# Shaping a minibinder against LolA

The target is the outer membrane lipoprotein carrier protein LolA from Cetobacterium.

Target sequence: MIKKIAMFLLIGTSIFASPNRISDIKDIYSTVKETVYLNGEKKVKEYKIEYISPDYLRKEVISPNVNKGEIFQYENEKSLVYIPLFDEVSENNGEDVSNFLSIIKDLKNKDQNDKNFKDNYYLQKVKELKYKDTYRIKIKEYKKVDGYLLPIKMEIFESESKVADLDLKDTKVNSDLKRKELKK

Starting binder sequence: MRLNRWSGLEGQRRILINKYYKLQRKARRLIREIENTGDDEERERLERELEKTYRTMEKTAEMLEILFG

Here is the predicted structure of the unmutated complex.
């Protein structure tokens, strides 16, 4: 009897916990092309991101060549950067790594706790996210990746000015990523 | 210049600028050590380190220009 009840509860939790919800994602790997709008010019960056739930994010720069191999990592409430040119680890006071992680956490929270978001997201009707009071994120394209629906093309606005385009490629979900140490 | 805060550019720029000034201070110290050493082998070692320091400063300035121009 106890075995059957435990098996039924495990099956029941799978049935009731909407399979493939973004709040259930354990990790994300992606290669990102980011176009940054700065001083009336475009600066293109490519980097790998690795997210591991709940609070790990790693970004490794692929291009441009001038800062290739730089690693930005958030873990244990610390944001750190490794710069190969200096062979050093420093504190990173920039927002970029924390912004990615905070957006992922915000999406997961809304998926759990916001019925209107949940009802519209999986129909791809969510076209815009507001993040802090300062950013609007326009979702330009969705893709189902390993059974999970993800935004893969986004435009980032601060006030009325576009500050970035994000294009995700080679994305993987729940591929059993391992936390990495920064090079020392 | 108006910095785009989304991409963490201000923090990255600050790290590079601070490192540039640290390298500049290192270069000044190396120059004084070169002037004060009487050992030719040590002087050559210090001169190689100074050249490396200047090259690193040049690369740091290049990164600043390319990334933040």
């Amino acid at each position: 009897m106890i075995k059957k009840i435990a098996m039924f509860l495990l099956i029941g939790t799978s049935i009731f916990a909407s399979p493939n919800r973004i709040s259930d994602i354990k990790d994300i790997y992606s290669t990102v092309k980011e176009t940054v709008y700065l001083n009336g010019e475009k600066k293109v960056k490519e980097y790998k991101i690795e997210y591991i739930s709940p609070d790990y994010l790693r970004k490794e720069v692929i291009s441009p060549n001038v800062n290739k191999g730089e690693i930005f990592q958030y873990e244990n409430e610390k944001s750190l950067v490794y710069i190969p040119l200096f062979d050093e680890v420093s504190e990173n006071n920039g927002e970029d790594v924390s912004n990615f992680l905070s957006i992922i956490k915000d999406l997961k929270n809304k998926d759990q706790n916001d019925k209107n978001f949940k009802d519209n997201y999986y129909l791809q009707k969510v076209k815009e996210l507001k993040y802090k009071d300062t950013y609007r994120i326009k979702i330009k394209e969705y893709k189902k990746v390993d059974g999970y629906l993800l935004p893969i093309k986004m435009e980032i606005f601060e006030s009325e000015s576009k500050v970035a385009d994000l294009d995700l490629k080679d994305t993987k979900v729940n591929s059993d990523l391992k936390r990495k140490e920064l090079k020392k | 210049m108006r910095l785009n805060r989304w991409s963490g550019l201000e923090g990255q720029r600050r790290i590079l600028i601070n490192k540039y000034y640290k390298l500049q201070r290192k270069a000044r110290r190396l120059i004084r050590e070169i002037e004060n050493t009487g050992d030719d082998e040590e002087r050559e070692r210090l001169e190689r380190e100074l050249e490396k320091t200047y090259r690193t400063m040049e690369k740091t300035a290049e990164m600043l220009e390319i990334l933040f121009g």

All structures and effects on binding described here are computed predictions, not laboratory measurements.

## Design 1

Q: The binder's Lys19, in helix 1, rests on target Phe86 and forms a salt bridge with target Glu88. Its Lys52, in helix 2, makes no lasting contact. What do Lys19Gln and Lys52Glu do?

A: The design matches the starting binder in silico, so the start remains the incumbent, the best so far. Gln19 keeps the packing and hydrogen-bonds to Glu88, which may compensate for the lost bridge.

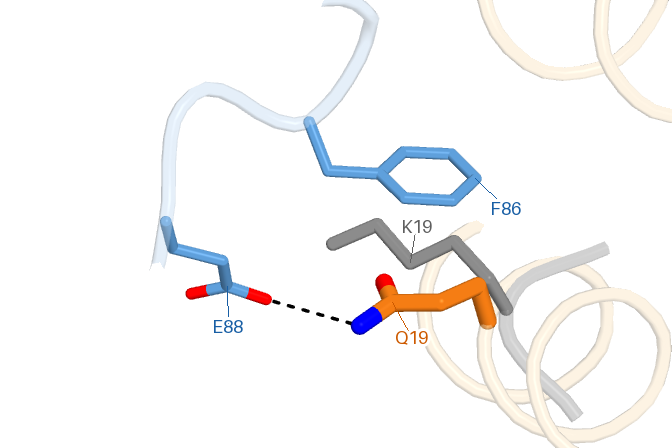
Lys19Gln beside target Phe86 and Glu88, with the old side chain gray, the new one orange and target residues blue. Throughout, dashed lines are the polar contacts of just the one model drawn; the description keeps to bonds found in a majority of the models.

## Design 2

Q: In the binder's opening loop, Asn4 touches target Val36 and Val163 and hydrogen-bonds to the target backbone, while Arg5 pairs with target Glu158. How do Asn4Ile and Arg5Ser fare?

A: They underperform in silico and are dropped. Both new residues lie by target Glu95, away from the former partners. The original polar bonds probably help position the loop.

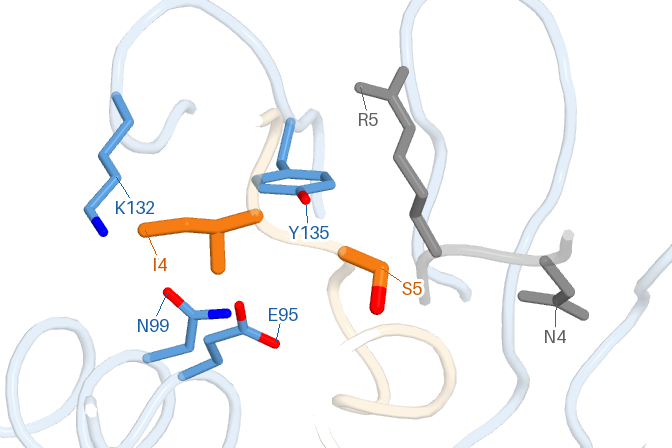
Asn4Ile and Arg5Ser near target Glu95, Asn99 and Tyr135, with the old binder overlaid on the new pose.

## Design 3

Q: Binder Arg2 grazes target Leu38 and Asn39. Ile66, in helix 2, touches target Val66 and bonds through its backbone to target Lys43. What follows from Arg2His and Ile66Trp?

A: Performance in silico is about level, and the incumbent stays. His2 has no stable partner, while Trp66 adds packing against target Lys43 and Pro64. More contact need not improve predicted binding.

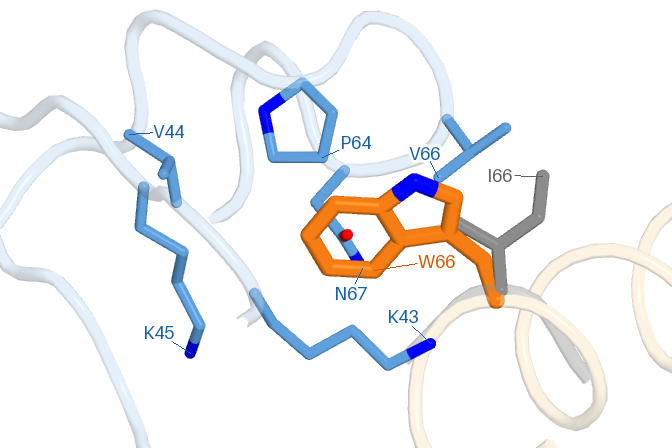
Ile66Trp beside target Lys43, Pro64 and Val66.

## Design 4

Q: Lys19Glu reverses the binder charge facing target Glu88, and Phe68Tyr alters a residue that skims target Leu38. Does either matter?

A: Together they roughly tie with the incumbent in silico and are not kept. Glu19 still lies on target Phe86 despite the like charge nearby, suggesting that the lysine's salt bridge contributes little in this setting.

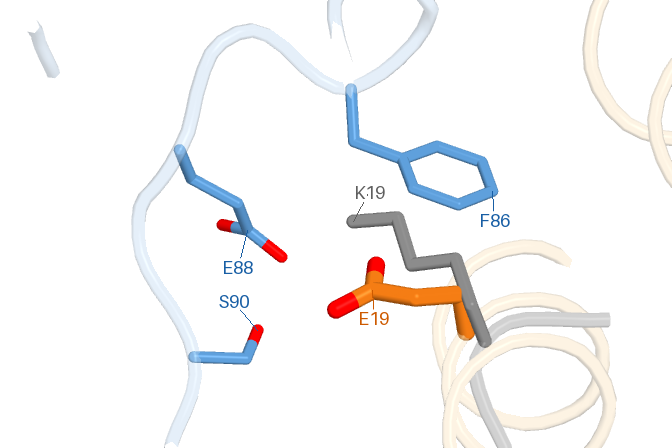
Lys19Glu near target Phe86, Glu88 and Ser90.

## Design 5

Q: Binder Leu3 brushes target Leu38, and Met63, in helix 2, sits against target Val66 and Asn67. What comes of Leu3Glu and Met63Lys?

A: This design outperforms the incumbent in silico and replaces it. Lys63 still touches Val66, hydrogen-bonds to its backbone and forms a salt bridge with target Glu70. Glu3 makes only glancing contacts, so the likelier contributor is lysine, whose carbon chain packs while its charged tip reaches polar partners.

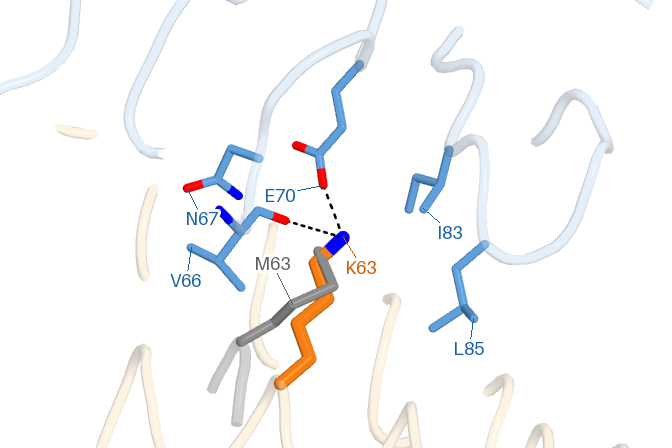
Met63Lys among target Val66, Asn67 and Glu70.

## Design 6

Q: In the incumbent's helix 1, Gln12 only just reaches target Asn67 and Glu70, and Lys19 meets target Phe86 and Glu88. What about Gln12Tyr with Lys19Arg?

A: The pair outperforms in silico, and both mutations carry forward. Tyr12 hydrogen-bonds to Asn67 and Glu70 and packs against target Phe72 and Ile83, a mixed patch that seems suited to a ring with a polar tip. Arg19 keeps lysine's partners and adds a hydrogen bond to target Ser90. Either mutation could supply the gain.

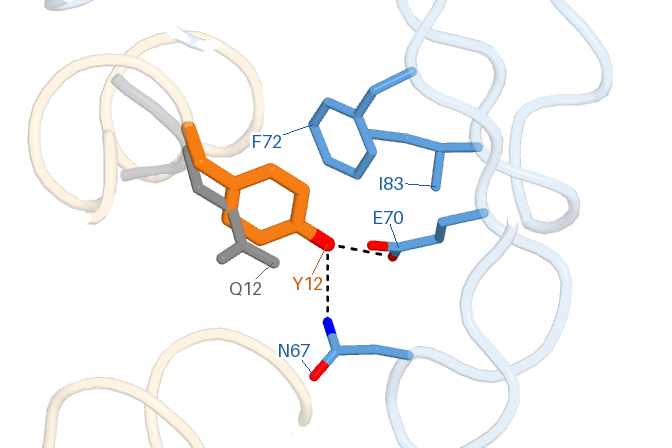
Gln12Tyr among target Asn67, Glu70, Phe72 and Ile83.

## Design 7

Q: Binder Arg5 bridges to target Glu158, and Thr60, in helix 2, leans on target Phe86. What happens with Arg5Tyr and Thr60Tyr?

A: The design underperforms severely in silico and is discarded. The binder cannot be placed reliably, so there are no new contacts to interpret. A lost charge pair and crowding at Phe86 are only possibilities.

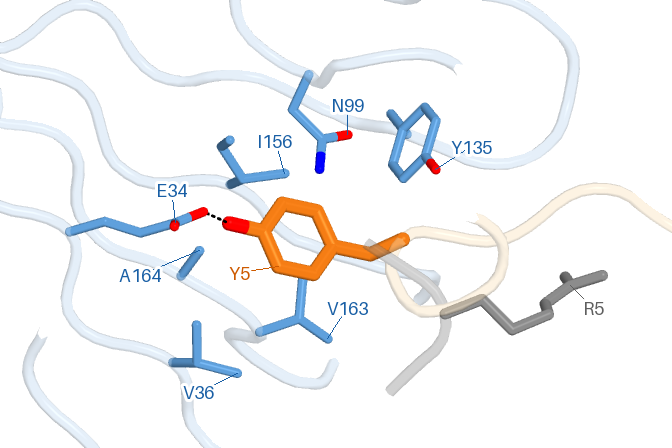
Arg5Tyr with target Val36, Tyr135, Ile156 and Val163.

## Design 8

Q: Tyr12Phe removes the hydroxyl from the binder residue that bonds to target Asn67 and Glu70. Phe68Ile changes one with no persistent contact. What is the result?

A: It underperforms in silico, leaving the incumbent in place. Phe12 retains the ring packing but loses those hydrogen bonds, and Ile68 hardly reaches target Leu38. The hydroxyl probably matters, although binder Arg5 also loses its salt bridge.

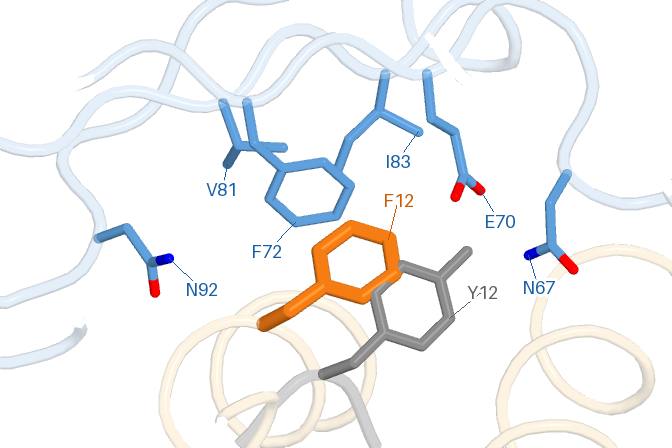
Tyr12Phe near target Asn67, Glu70, Phe72 and Ile83.

## Design 9

Q: Near the end of binder helix 2, Ile66 and Leu67 both touch target Val66, and the Leu67 backbone bonds to target Lys43. How do Ile66Thr and Leu67Glu compare?

A: They outperform in silico, giving a new incumbent. Thr66 stays against Val66 and takes over the backbone bond, while Glu67 forms a salt bridge with target Lys45. This lysine-bearing edge plausibly prefers an acid to a hydrocarbon. Binder Leu9 and Ile15 also gain packing, on target Phe72 and Ser90 respectively.

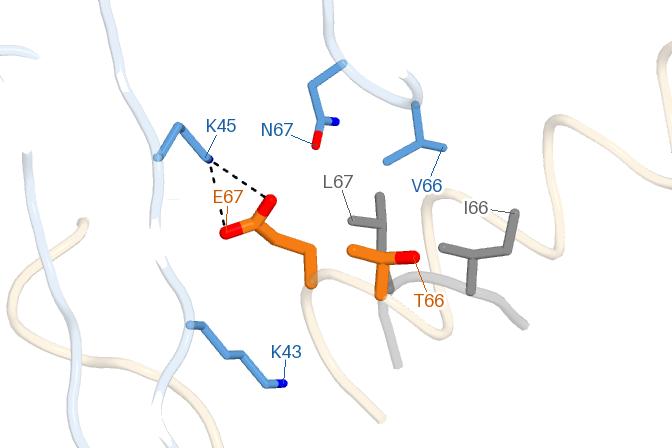
Ile66Thr and Leu67Glu beside target Lys43, Lys45 and Val66.

## Design 10

Q: The binder's loop residue Trp6 nestles among target Tyr131, Tyr135, Ile156 and Leu166 and hydrogen-bonds to target Glu34. Arg19 meets target Phe86 and Glu88. Where do Trp6Lys and Arg19Val lead?

A: The design underperforms by a wide margin in silico and is set aside. The binder shifts, Lys6 keeps only a backbone bond to Tyr135, and Val19 touches Phe86 without a salt bridge. Emptying the largely hydrophobic tryptophan pocket is a likely cause, though not an isolated one.

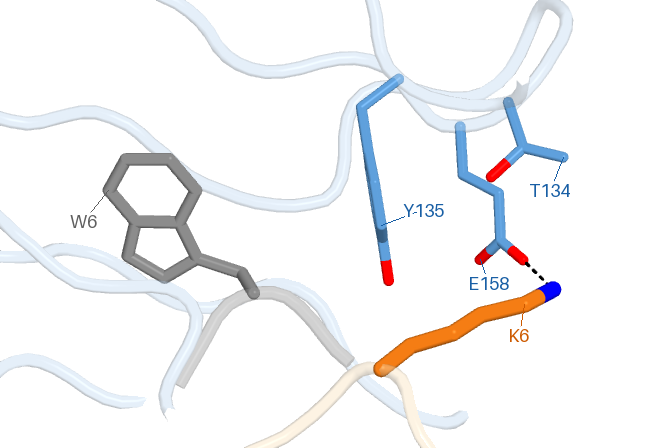
Trp6Lys near target Thr134, Tyr135 and Glu158, with the old binder overlaid on the new pose.

## Design 11

Q: In binder helix 1, Gly11 lightly contacts target Asn92, and Leu16 rests on target Phe86. What do Gly11Tyr and Leu16Phe bring?

A: They underperform heavily in silico, so the incumbent stands. Tyr11 reaches target Asn93 and Gly94, and Phe16 adds target Ile83, but binder Trp6 and Leu9 lose contacts. The added bulk may disturb how the binder sits.

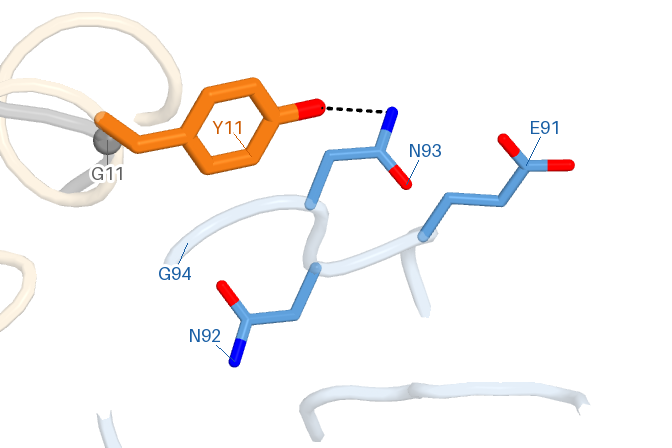
Gly11Tyr near target Asn92, Asn93 and Gly94, with the old binder overlaid on the new pose.

## Design 12

Q: Binder Gly8, just before helix 1, grazes target Asp96, while Ile15 lies against target Ser90. How does the design respond to Gly8Asp and Ile15Met?

A: It greatly underperforms in silico, and neither mutation stays. Asp8 bonds to the backbone of target Glu95, and Met15 reaches target Val81 and Ile83. These contacts do not explain the drop; perhaps the loop needs glycine's flexibility, or nearby acids repel aspartate.

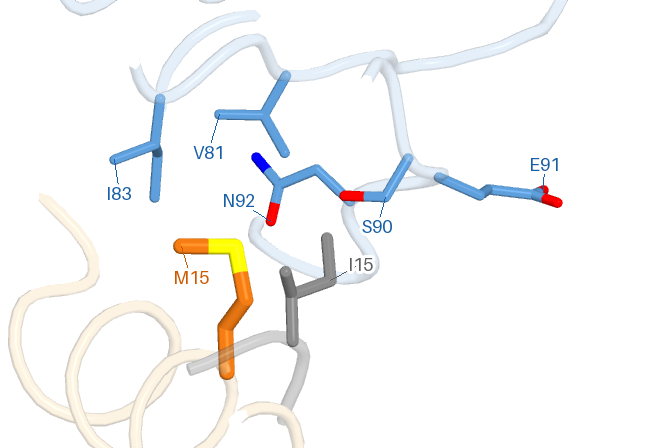
Ile15Met beside target Val81, Ile83 and Ser90.

## Design 13

Q: Binder Leu16 touches target Phe86, and Glu62, in helix 2, touches target Val66. What is the effect of Leu16Asn and Glu62Tyr?

A: In silico the pair underperforms sharply and is rejected. Both positions keep their partners, so the cause is unclear. Polar asparagine may cover the Phe86 ring less favorably than leucine does.

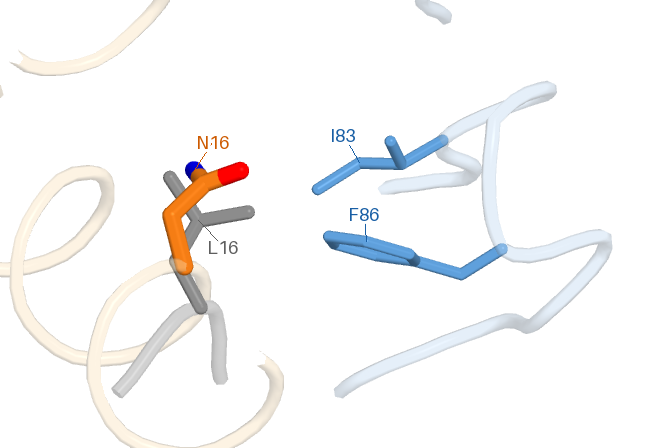
Leu16Asn beside target Ile83 and Phe86.

## Design 14

Q: Ile15Glu changes the binder residue on target Ser90, and Arg19Met changes the one at target Phe86 and Glu88. How does this combination do?

A: It underperforms markedly in silico, and the incumbent holds. Glu15 hydrogen-bonds to Ser90 and touches target Val81, while Met19 packs without a salt bridge. Adding an acid and removing a base may be costly so near Glu88.

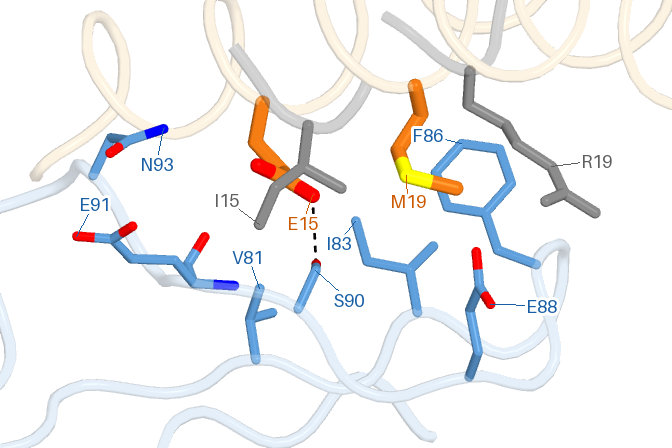
Ile15Glu and Arg19Met near target Val81, Phe86, Glu88 and Ser90.

## Design 15

Q: Binder Tyr12 spans target Asn67, Glu70, Phe72 and Ile83, and Thr66 engages target Lys43 and Val66. What happens with Tyr12His and the reversion Thr66Ile?

A: The design underperforms steeply in silico and is dropped. His12 keeps Glu70 and Phe72 but loses Asn67 and Ile83, and Ile66 lacks the backbone bond to Lys43. Histidine may be too short to span the patch, though the reversion could share the cost.

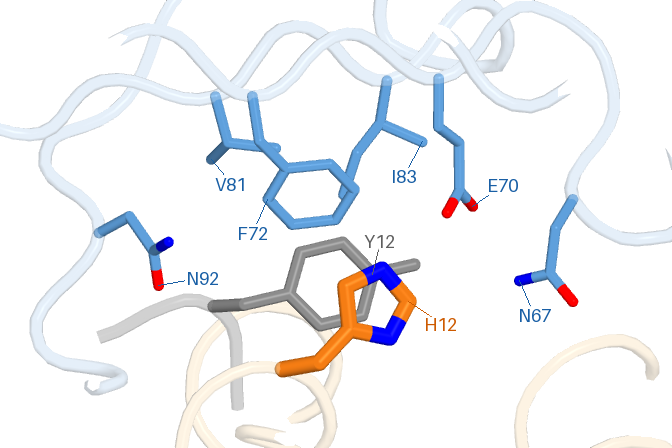
Tyr12His among target Asn67, Glu70, Phe72 and Ile83.

## Design 16

Q: The binder's Arg19 and Lys63 form salt bridges with target Glu88 and Glu70, respectively. What do Arg19Ile and Lys63Tyr yield?

A: They underperform by a large margin in silico and go no further. Ile19 merely touches Glu88, while Tyr63 meets target Val66 and Phe86 and bonds to target Asn67, which binder Tyr12 releases. The new contacts apparently cannot replace the charge pairs.

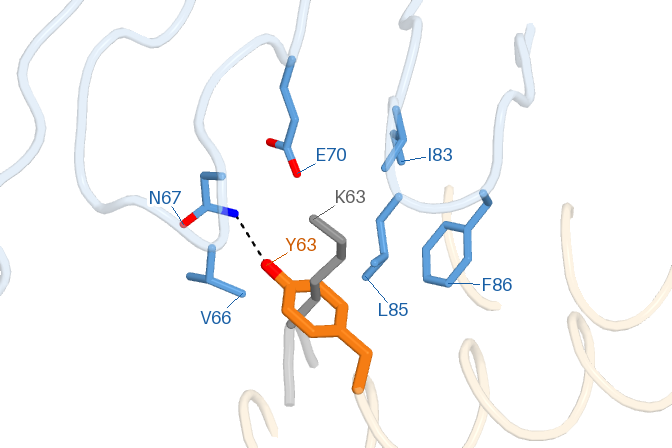
Lys63Tyr near target Val66, Asn67, Glu70 and Phe86.

## Design 17

Q: Binder Leu23, in helix 1, skims target Phe86, and Glu67 pairs with target Lys45. What about Leu23Val with the reversion Glu67Leu?

A: This design underperforms in silico and is not adopted. Val23 has no steady partner, and Leu67 settles against target Asn67 with no salt bridge. Because Thr66 remains, the result suggests that Glu67 helps, although Leu23Val clouds the comparison.

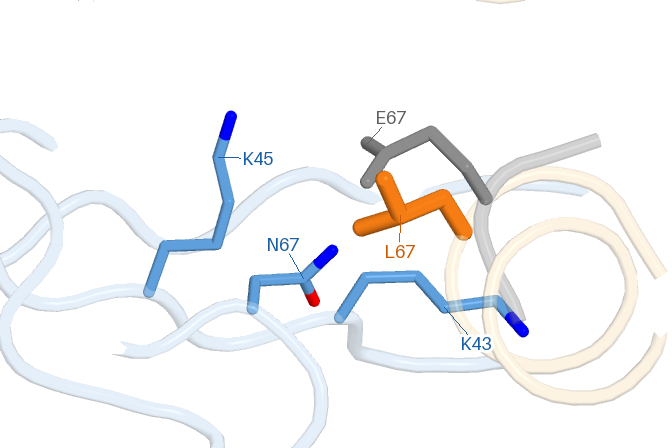
Glu67Leu beside target Lys43, Lys45 and Asn67.

## Design 18

Q: Binder Lys59 and Lys63 both lie against target Leu85, and Lys63 also bonds to target Glu70 and the Val66 backbone. How do Lys59Trp and Lys63Arg fare?

A: They underperform in silico, so both lysines stay. The new residues keep the same partners, but binder Glu62 and Thr66 lose their packing on Val66. Larger side chains may nudge the end of helix 2 away.

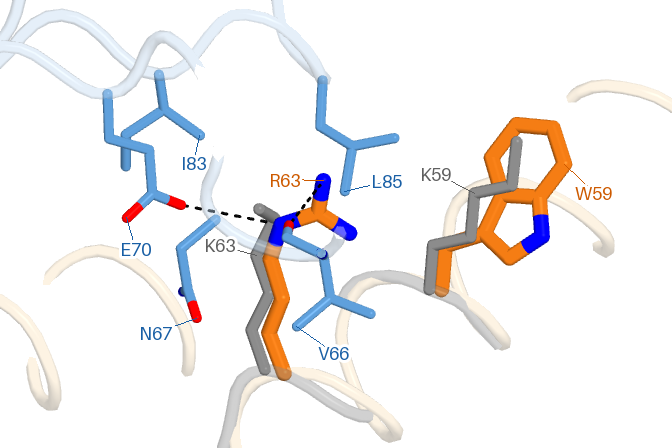
Lys59Trp and Lys63Arg near target Val66, Glu70 and Leu85.

## What LolA wants from a binder

Design 9 is the overall best. It far outperforms the start in silico, has a confidently predicted interface, and carries Leu3Glu, Gln12Tyr, Lys19Arg, Met63Lys, Ile66Thr and Leu67Glu.

Final binder sequence: MRENRWSGLEGYRRILINRYYKLQRKARRLIREIENTGDDEERERLERELEKTYRTMEKTAEKLETEFG

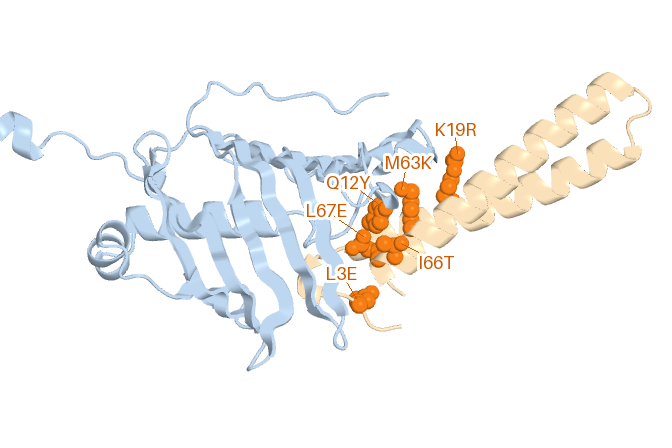
The final complex, with the target pale blue, the binder pale orange and side chains that differ from the start as orange spheres.

Since mutations come in pairs, preferences at single positions are inferences. The predictions favor aromatic anchors on the binder: Trp6 in the pocket around target Tyr135 and Ile156, and Tyr12, with its ring on target Phe72 and Ile83 and its hydroxyl toward target Asn67 and Glu70.

They also favor complementary charges, with binder Lys63 facing target Glu70 and binder Glu67 facing target Lys45. Binder Arg19 suits target Glu88, though the early tolerance of glutamine and glutamate there makes its charge less certain to matter. Modestly sized binder residues complete the fit: Leu16, Thr56 and Thr60 around target Phe86, and Thr66 against target Val66.

The predictions disfavor designs that replace the aromatic anchors, strip polar bonds from the opening loop, give up the final charge pairs, or add bulk around target Leu85 and Phe86. Extra contacts alone do not ensure stronger predicted binding.